# Reading a Helical Interface on the Spo0A C-Terminal Domain, Mutation by Mutation

The target is the C-terminal domain of sporulation initiation factor Spo0A, here a version from an unclassified member of the Caudoviricetes, the tailed phages. In bacteria, Spo0A is the master switch for entry into sporulation.

Target sequence: MNNRDEIKQELIGLGFNVNSKGIAYFIDAIEYIKENTLEWETMTIYEFIAKKHNSTISRVERTMRFAIEPAIKNIQEKYRYYYKINTSKFLNLIRIQMI

The binder is a minibinder of 93 residues.

Starting design: SLVKQVKKDFKNLKKLLKQLQKEVDQSDMVAIHATLQKIVFQIEDVKNDIAELEAAGPSEEVEQLKQELQKIRDEKNRLVIQTKQKKAAAAAQ

This is the structural model for those sequences.
Amino acid sequence: MNNRDEIKQELIGLGFNVNSKGIAYFIDAIEYIKENTLEWETMTIYEFIAKKHNSTISRVERTMRFAIEPAIKNIQEKYRYYYKINTSKFLNLIRIQMI
Amino acid sequence: SLVKQVKKDFKNLKKLLKQLQKEVDQSDMVAIHATLQKIVFQIEDVKNDIAELEAAGPSEEVEQLKQELQKIRDEKNRLVIQTKQKKAAAAAQ
């Protein structure tokens, strides 16, 4: 079982900044996906994270959008997906790998 | 028009779902992952197009497009469940 520390190290390896608040949100998102494998709507994940952190969907979306930016090239190389990557596509690539 | 593009995308999604069913029946995990990626990303694009149509003006046609997209999502989920069930059964062997 991957724990939060293992997820964090994988994200750092992709280029996420270890000190960003967005990396914590991605850790929460990946844990949510592992426990909710049929939930594919990224809006539902933003709602979950917003509730957990007493924030808003808009703040969560923006924080995650900024946090993924330094990792985009590594994500593209890992999944051999050389098109534009956003948060939703990255999370869906992760979901597909778990199937 | 954007409506025509969405309807064209529905036809392609239905074709991809039939392809996915065959790949699931064959337990071809590499093909399953590749086809599922196409389906999931096209669903996202269609969802964004429907949101754009709704922002331009809600209508009964937009609601029908939403309902059709939901049917496609439900079928994708059924195939994901089927894949997971076959994978679990193989692991128990």

The starting design meets the target through helix 2 and helix 3. In helix 2, His33, Leu36 and Gln37 lie against target Ile96, and Gln37 also reaches target Leu93. Val40 touches target Trp40 and Asn92, while Phe41 sits among target Tyr81, Lys89 and Leu93. Glu44 hydrogen-bonds to target Ser88. Lys47 and, from helix 3, Arg73 form salt bridges with target Glu41. Helix 3 also brings Lys76 and Asn77 to target Trp40, Ile81 to target Leu38, and Val80, Thr83 and Lys87 to target Ile99.

The structures and the effects on binding described here are all computed: they are a prediction model's reasonable guesses, and nothing has been measured. Each mutant is compared with the working design, meaning the best one so far.

## 1. V40L + N77V

This mutant carries V40L in helix 2 and N77V in helix 3, and it scores below the working design, which stays as it was. Val40 touches target Trp40 and Asn92; Leu40 keeps Asn92 and gains target Ile96 but loses Trp40. Asn77 gives up its hydrogen bond to Trp40, and Val77 rests on target Leu38 instead. The loss of both contacts with Trp40 is a likely reason for the drop, though the two mutations can't be separated.

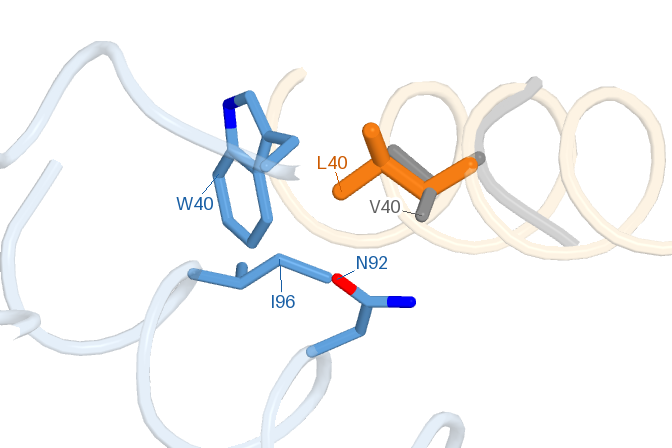
Close-up of V40L, with the old side chain in gray, the new one in orange and target residues Trp40, Asn92 and Ile96 in blue. The close-ups each come from a single predicted structure, whose polar contacts are dashed; only those that persist from model to model count as bonds in the text.

## 2. V3A + H33K

V3A in helix 1 is joined here by H33K in helix 2, and the mutant scores level with the working design, which is kept. Residue 3 has no lasting contact with the target as valine or as alanine. Lys33 still lies against target Ile96, as His33 did, and its side chain adds a hydrogen bond to the backbone of target Gln97. Binder Met29 and Lys87 also come to rest on target Ile99. These extra contacts would suggest a gain, so they don't explain the tie.

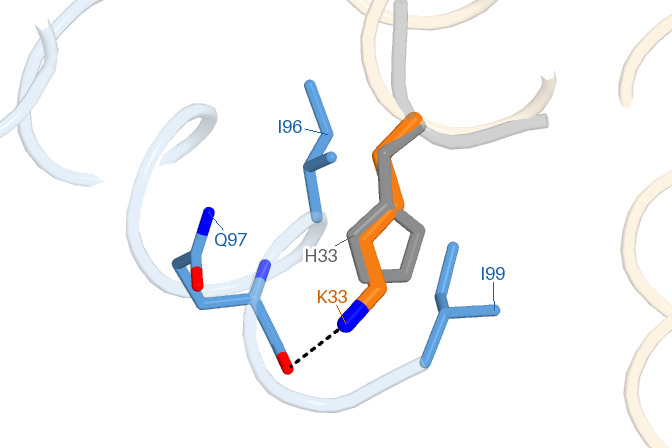
Close-up of H33K beside target residues Ile96, Gln97 and Ile99.

## 3. Q37W + R73Y

With Q37W in helix 2 and R73Y in helix 3, the mutant scores far below the working design and is set aside. Gln37 lies against target Leu93 and Ile96; the much larger Trp37 keeps Ile96, loses Leu93 and picks up target Tyr81. Arg73 holds a salt bridge with target Glu41, whereas Tyr73 stacks up against target Trp40 with no such charge pairing. Losing a positive charge opposite Glu41 probably contributes, but the pair doesn't show how much each mutation costs.

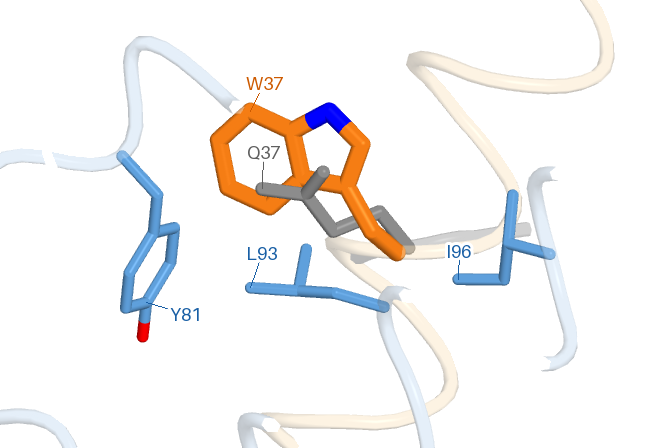
Close-up of Q37W beside target residues Tyr81, Leu93 and Ile96.

## 4. Q37S + V80I

Q37S shortens a side chain in helix 2 while V80I enlarges one in helix 3; together they score below the working design, which remains in place. Ser37 only grazes target Leu93 and Ile96, both of which Gln37 covers well. Ile80 keeps Val80's contact with target Ile99 and adds target Trp40. Serine is probably too small to cover the two hydrophobic target residues, and the added contact at position 80 doesn't make up for it.

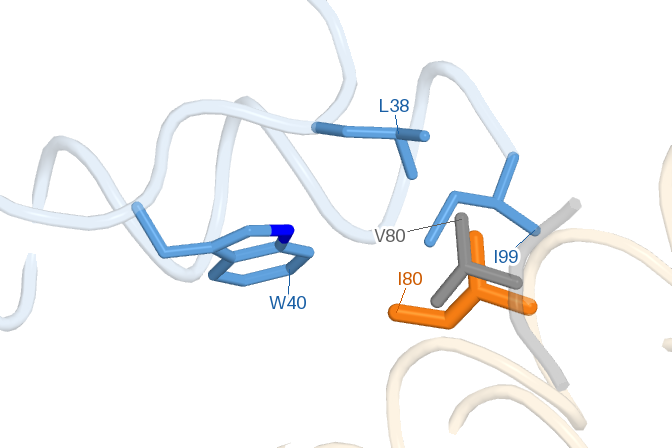
Close-up of V80I beside target residues Leu38, Trp40 and Ile99.

## 5. E44M

E44M, a single mutation in helix 2, scores above the working design and replaces it. Glu44 makes a hydrogen bond to target Ser88. Met44 gives that up and lies against both Ser88 and target Lys89. A plausible reading is that an uncharged, flexible side chain gains more from close contact here than glutamate does from its one hydrogen bond. Since nothing else changes, the predicted gain belongs to this mutation.

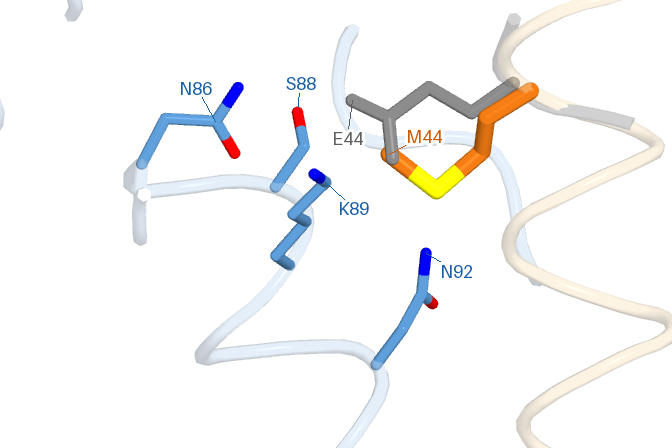
Close-up of E44M beside target residues Asn86, Ser88, Lys89 and Asn92.

## 6. H33K + Q37V

This mutant combines H33K and Q37V, one helical turn apart in helix 2. It scores above the working design and takes its place. In the Met44 background, His33 touches target Ile96, Gln97 and Ile99 and hydrogen-bonds to the backbone of Ile96. Lys33 keeps Ile96 and Gln97, and its hydrogen bond now goes to the backbone of Gln97. Val37 covers the same target residues as Gln37, Leu93 and Ile96, and binder Met29 moves onto Ile99. Valine's nonpolar side chain probably suits those hydrophobic neighbors better than glutamine's amide, but the mutations came together and share the credit.

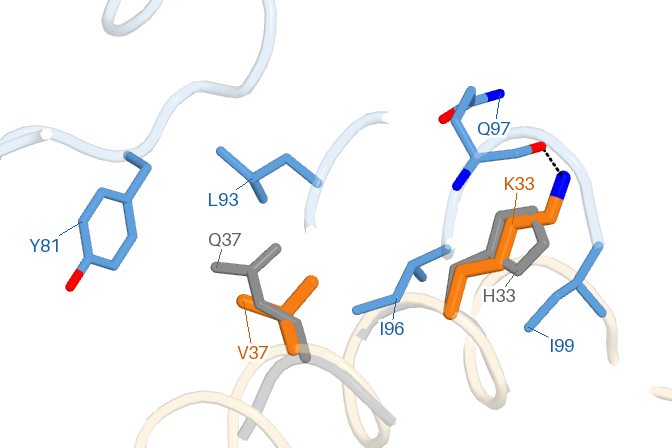
Close-up of H33K and Q37V beside target residues Tyr81, Leu93, Ile96, Gln97 and Ile99.

## 7. F41Y + M44H

F41Y and M44H both fall in helix 2, and the mutant scores far below the working design, which carries on unchanged. Tyr41 keeps all of Phe41's contacts, with target Tyr81, Lys89 and Leu93, and adds a hydrogen bond to the backbone of Lys89. His44 keeps only a faint touch on target Ser88 and loses Lys89. Nearby, Lys33, Val37 and Val40 each lose a contact as well. Histidine's more polar ring may be a poor stand-in for methionine, but the pair leaves the blame undivided.

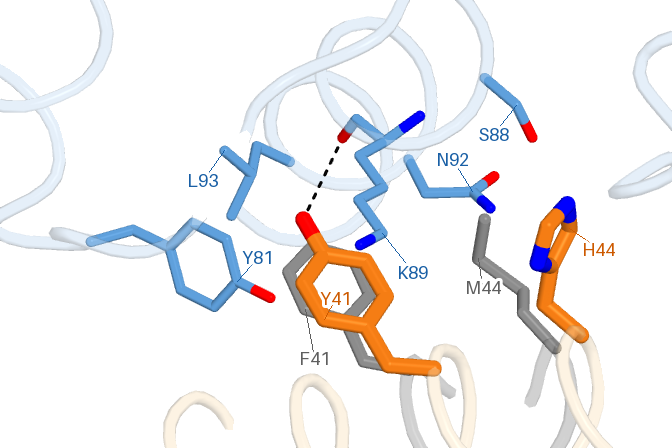
Close-up of F41Y and M44H beside target residues Tyr81, Ser88, Lys89, Asn92 and Leu93.

## 8. V37P + V80P

Here V37P puts a proline into helix 2 and V80P puts one into helix 3. The mutant scores far below the working design, which is retained. Pro37 keeps target Ile96 but loses Leu93, and Pro80 loses Val80's contacts with target Trp40 and Ile99. The whole binder shifts on the target, and Val40 lets go of Trp40 and Ile96. Proline disrupts helices because its backbone nitrogen has no hydrogen to donate, which probably matters more than any single lost contact.

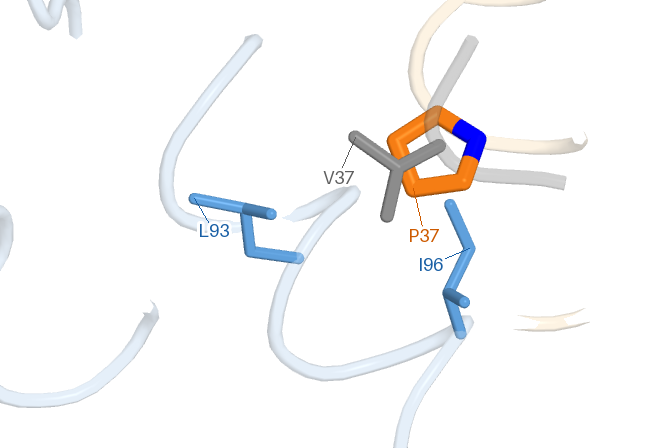
Close-up of V37P beside target residues Leu93 and Ile96.

## 9. I43F + K76A

I43F in helix 2 is paired with K76A in helix 3, and the mutant scores above the working design and becomes the new one. Ile43 has no lasting contact with the target, while Phe43 lies against target Trp40. Lys76 only brushes Trp40; the smaller Ala76 sits firmly against it. Binder Ile39 and Arg73 also reach Trp40, and Lys47 gains contact with target Glu41. A likely reason is that Trp40, a large aromatic residue, is now better covered, though the two mutations can't be credited separately.

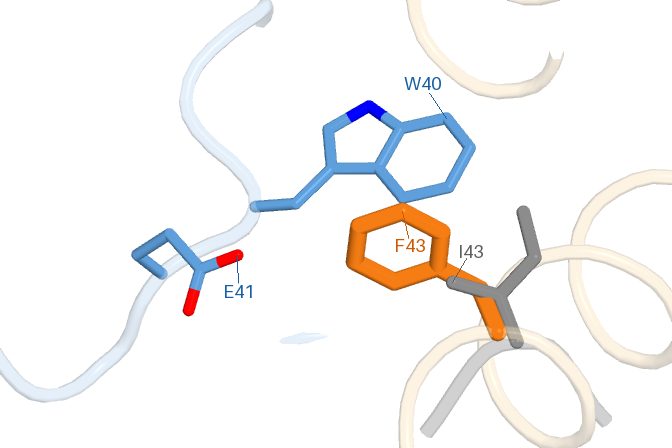
Close-up of I43F beside target residues Trp40 and Glu41.

## 10. R73Y + I81Y

Two tyrosines enter helix 3 through R73Y and I81Y, and the mutant scores below the working design, which holds its place. Tyr73 stays against target Trp40 and hydrogen-bonds to the backbone of target Leu38, but Arg73's salt bridge with target Glu41 is gone. Tyr81 loses Ile81's contact with Leu38. As in the earlier mutant with R73Y, the missing charge pair is a likely cost, and again a second mutation clouds the verdict.

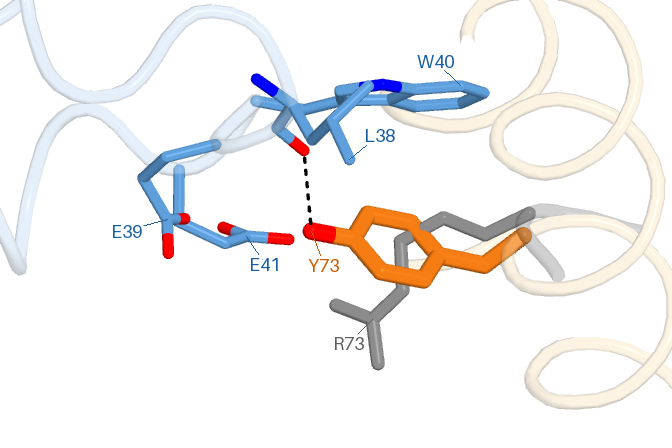
Close-up of R73Y beside target residues Leu38, Glu39, Trp40 and Glu41.

## 11. M29E + K33Y

M29E and K33Y alter the early part of helix 2, and this mutant scores below the working design, which is left alone. Met29 rests on target Ile99, but Glu29 makes no lasting contact. Tyr33 still covers target Ile96 and Gln97, without Lys33's hydrogen bond to the backbone of Gln97. Arg73 gains a salt bridge with target Glu39, which doesn't rescue the score. A charged glutamate is probably a poor partner for hydrophobic Ile99, though K33Y may share the cost.

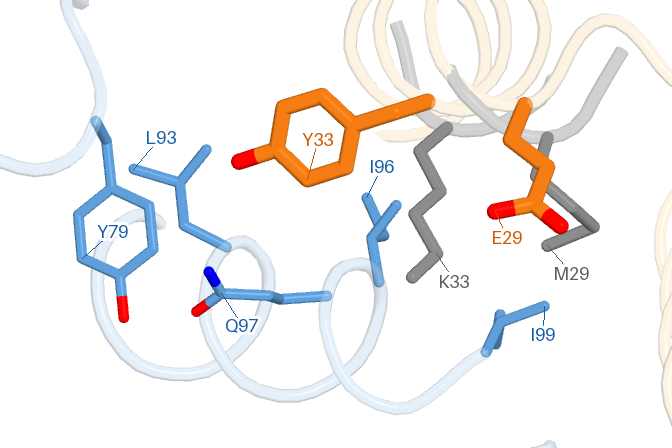
Close-up of K33Y and M29E beside target residues Tyr79, Leu93, Ile96, Gln97 and Ile99.

## 12. F41M + F43Y

F41M and F43Y each replace a phenylalanine in helix 2, and the result scores about level with the working design, which is kept. Met41 touches the same three target residues as Phe41: Tyr81, Lys89 and Leu93. Tyr43 stays on target Trp40 and adds contact and a hydrogen bond with target Glu41. Both replacements keep a large side chain in place, which may be why little changes, although a small gain at one position could hide a small loss at the other.

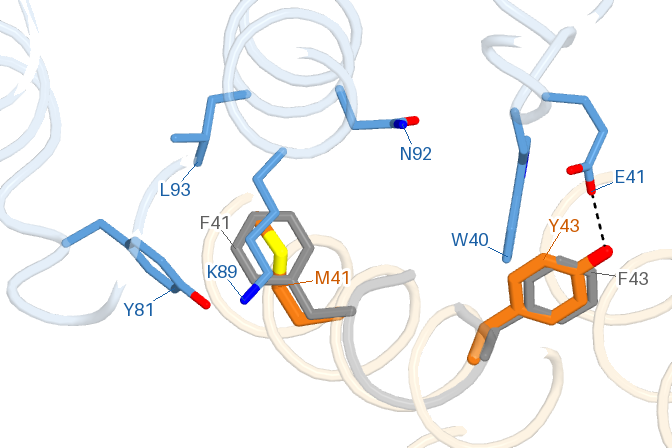
Close-up of F41M and F43Y beside target residues Trp40, Glu41, Tyr81, Lys89, Asn92 and Leu93.

## 13. F43I + E63Q

F43I restores the original isoleucine in helix 2, and E63Q changes a helix 3 residue. The mutant scores below the working design, which stands. Residue 63 has no lasting contact with the target in either form, so position 43 is the likelier source of the loss. Ile43 still touches target Trp40, but binder Ile39 leaves Trp40, Lys47 loses its packing against target Glu41, and Asn77 loses its hydrogen bond to the backbone of target Leu38. Isoleucine lacks an aromatic ring to set against Trp40, which may be why the surroundings loosen.

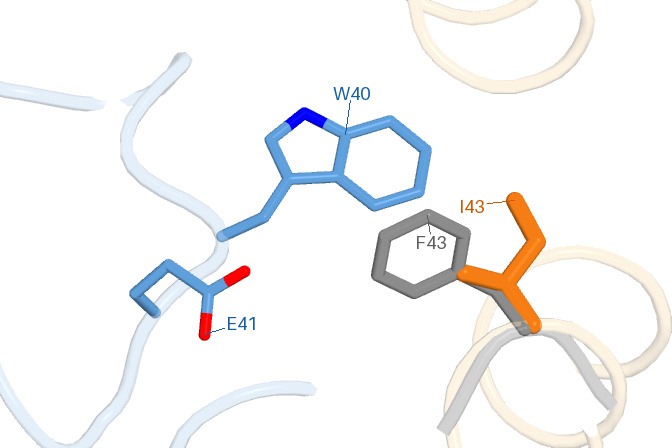
Close-up of F43I beside target residues Trp40 and Glu41.

## 14. F41N

F41N stands alone in helix 2 and scores far below the working design, which is unchanged. Phe41 fills the space among target Tyr81, Lys89 and Leu93; Asn41 keeps only Tyr81, through a hydrogen bond. Val37 moves onto Tyr81, and Met44 trades target Ser88 for Trp40. Asparagine is probably too small and too polar to replace the lost hydrophobic contact. With no second mutation, the predicted loss can be assigned to this position.

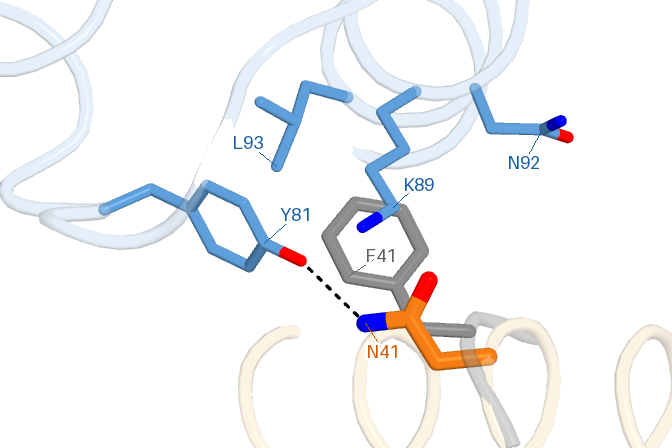
Close-up of F41N beside target residues Tyr81, Lys89, Asn92 and Leu93.

## 15. M44F

M44F, another single mutation in helix 2, scores about the same as the working design, which is kept. Met44 lies against target Ser88 and Lys89, whereas Phe44 turns to target Trp40 and Glu41. Lys47 loses its packing against Glu41. One set of contacts seems to be exchanged for another of similar value.

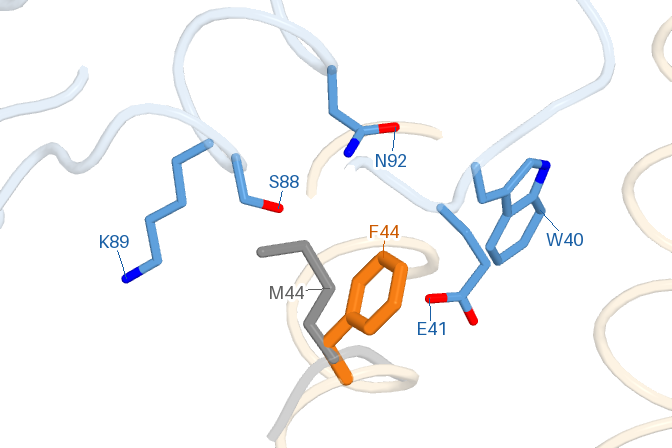
Close-up of M44F beside target residues Trp40, Glu41, Ser88, Lys89 and Asn92.

## 16. K47A + N77F

K47A trims helix 2 and N77F enlarges a side chain in helix 3; the mutant scores far below the working design, which remains. Lys47 forms a salt bridge with target Glu41, and Ala47 touches nothing lasting. Asn77 hydrogen-bonds to target Trp40 and to the backbone of target Leu38; Phe77 still covers both residues but makes neither bond. Arg73 gains a salt bridge with target Glu39, and Ile39 leaves Trp40. The loss of polar and charged contacts is the likely cause, with the shares unknown.

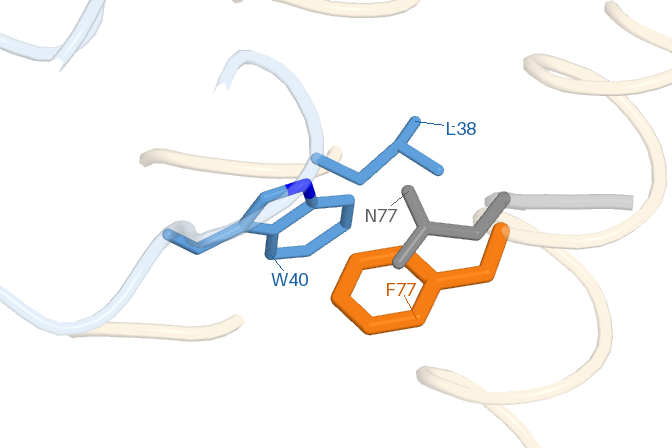
Close-up of N77F beside target residues Leu38 and Trp40.

## 17. A76I

A76I, alone in helix 3, scores level with the working design, which is not replaced. Ile76 stays on target Trp40, as Ala76 did. Around it, Met44 and Val80 move onto Trp40 while Ile39 and Phe43 leave it, and Met44 exchanges target Ser88 for Glu41. The neighbors' gains and losses appear to cancel out.

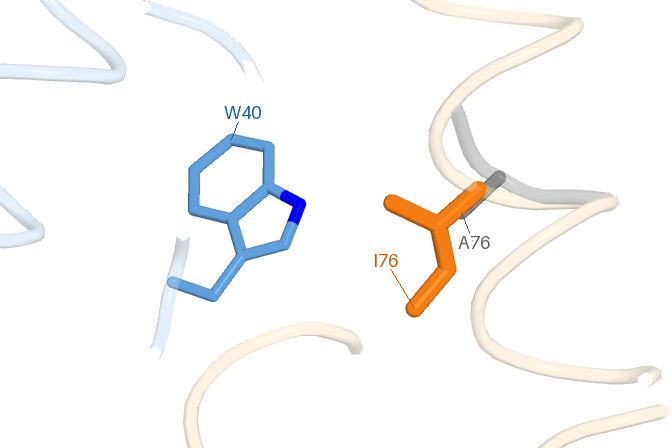
Close-up of A76I beside target residue Trp40.

## The final design

The best design overall is the working design from the I43F + K76A mutant. It carries H33K, Q37V, I43F, E44M and K76A, and it scores far above the starting design.

Final design: SLVKQVKKDFKNLKKLLKQLQKEVDQSDMVAIKATLVKIVFQFMDVKNDIAELEAAGPSEEVEQLKQELQKIRDEANRLVIQTKQKKAAAAAQ

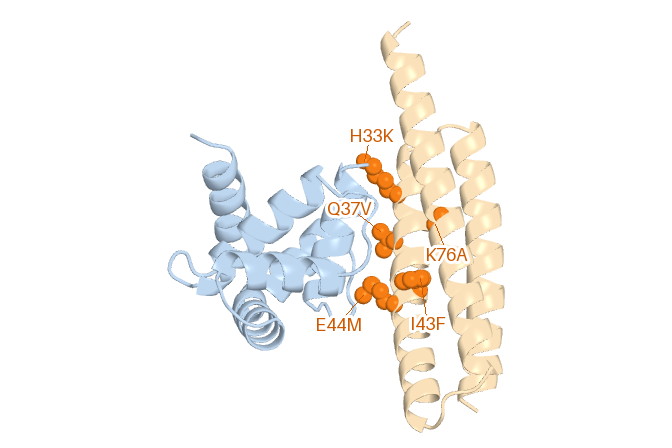
The whole final complex, with the target in pale blue, the binder in pale orange and the side chains that differ from the start shown as orange spheres.

## What this target wants from a binder

The predictions favor a binder whose helix 2 presents a hydrophobic face to target Tyr81, Leu93 and Ile96. Position 41 is the clearest case: phenylalanine serves well, methionine appears tolerated, and asparagine costs a great deal on its own. Position 37 seems to suit valine, while serine, tryptophan and proline all appear in losing pairs. Position 44 favors methionine over glutamate, with phenylalanine about equal; histidine there is doubtful.

Target Trp40 calls for broad coverage. An aromatic residue at position 43 looks better than isoleucine, and position 76 accepts alanine or isoleucine equally. Asn77, which hydrogen-bonds to Trp40, is best left alone, since both valine and phenylalanine there come with losses, each time alongside another mutation.

Target Glu41 wants positive charge, supplied by Lys47 and Arg73. Every mutant lacking either one scores lower, though never as a single mutation. At the far end of the site, Met29 suits target Ile99 and Lys33 suits the backbone of Gln97; putting glutamate and tyrosine there together is unfavorable. Val40, Val80 and Ile81 are also safest as they are, on evidence that comes only from paired mutations.

The predictions advise against prolines within the helices, small polar residues facing the hydrophobic patch, and the loss of positive charge opposite Glu41. They also caution against counting contacts alone, since several mutants gain contacts without scoring any higher.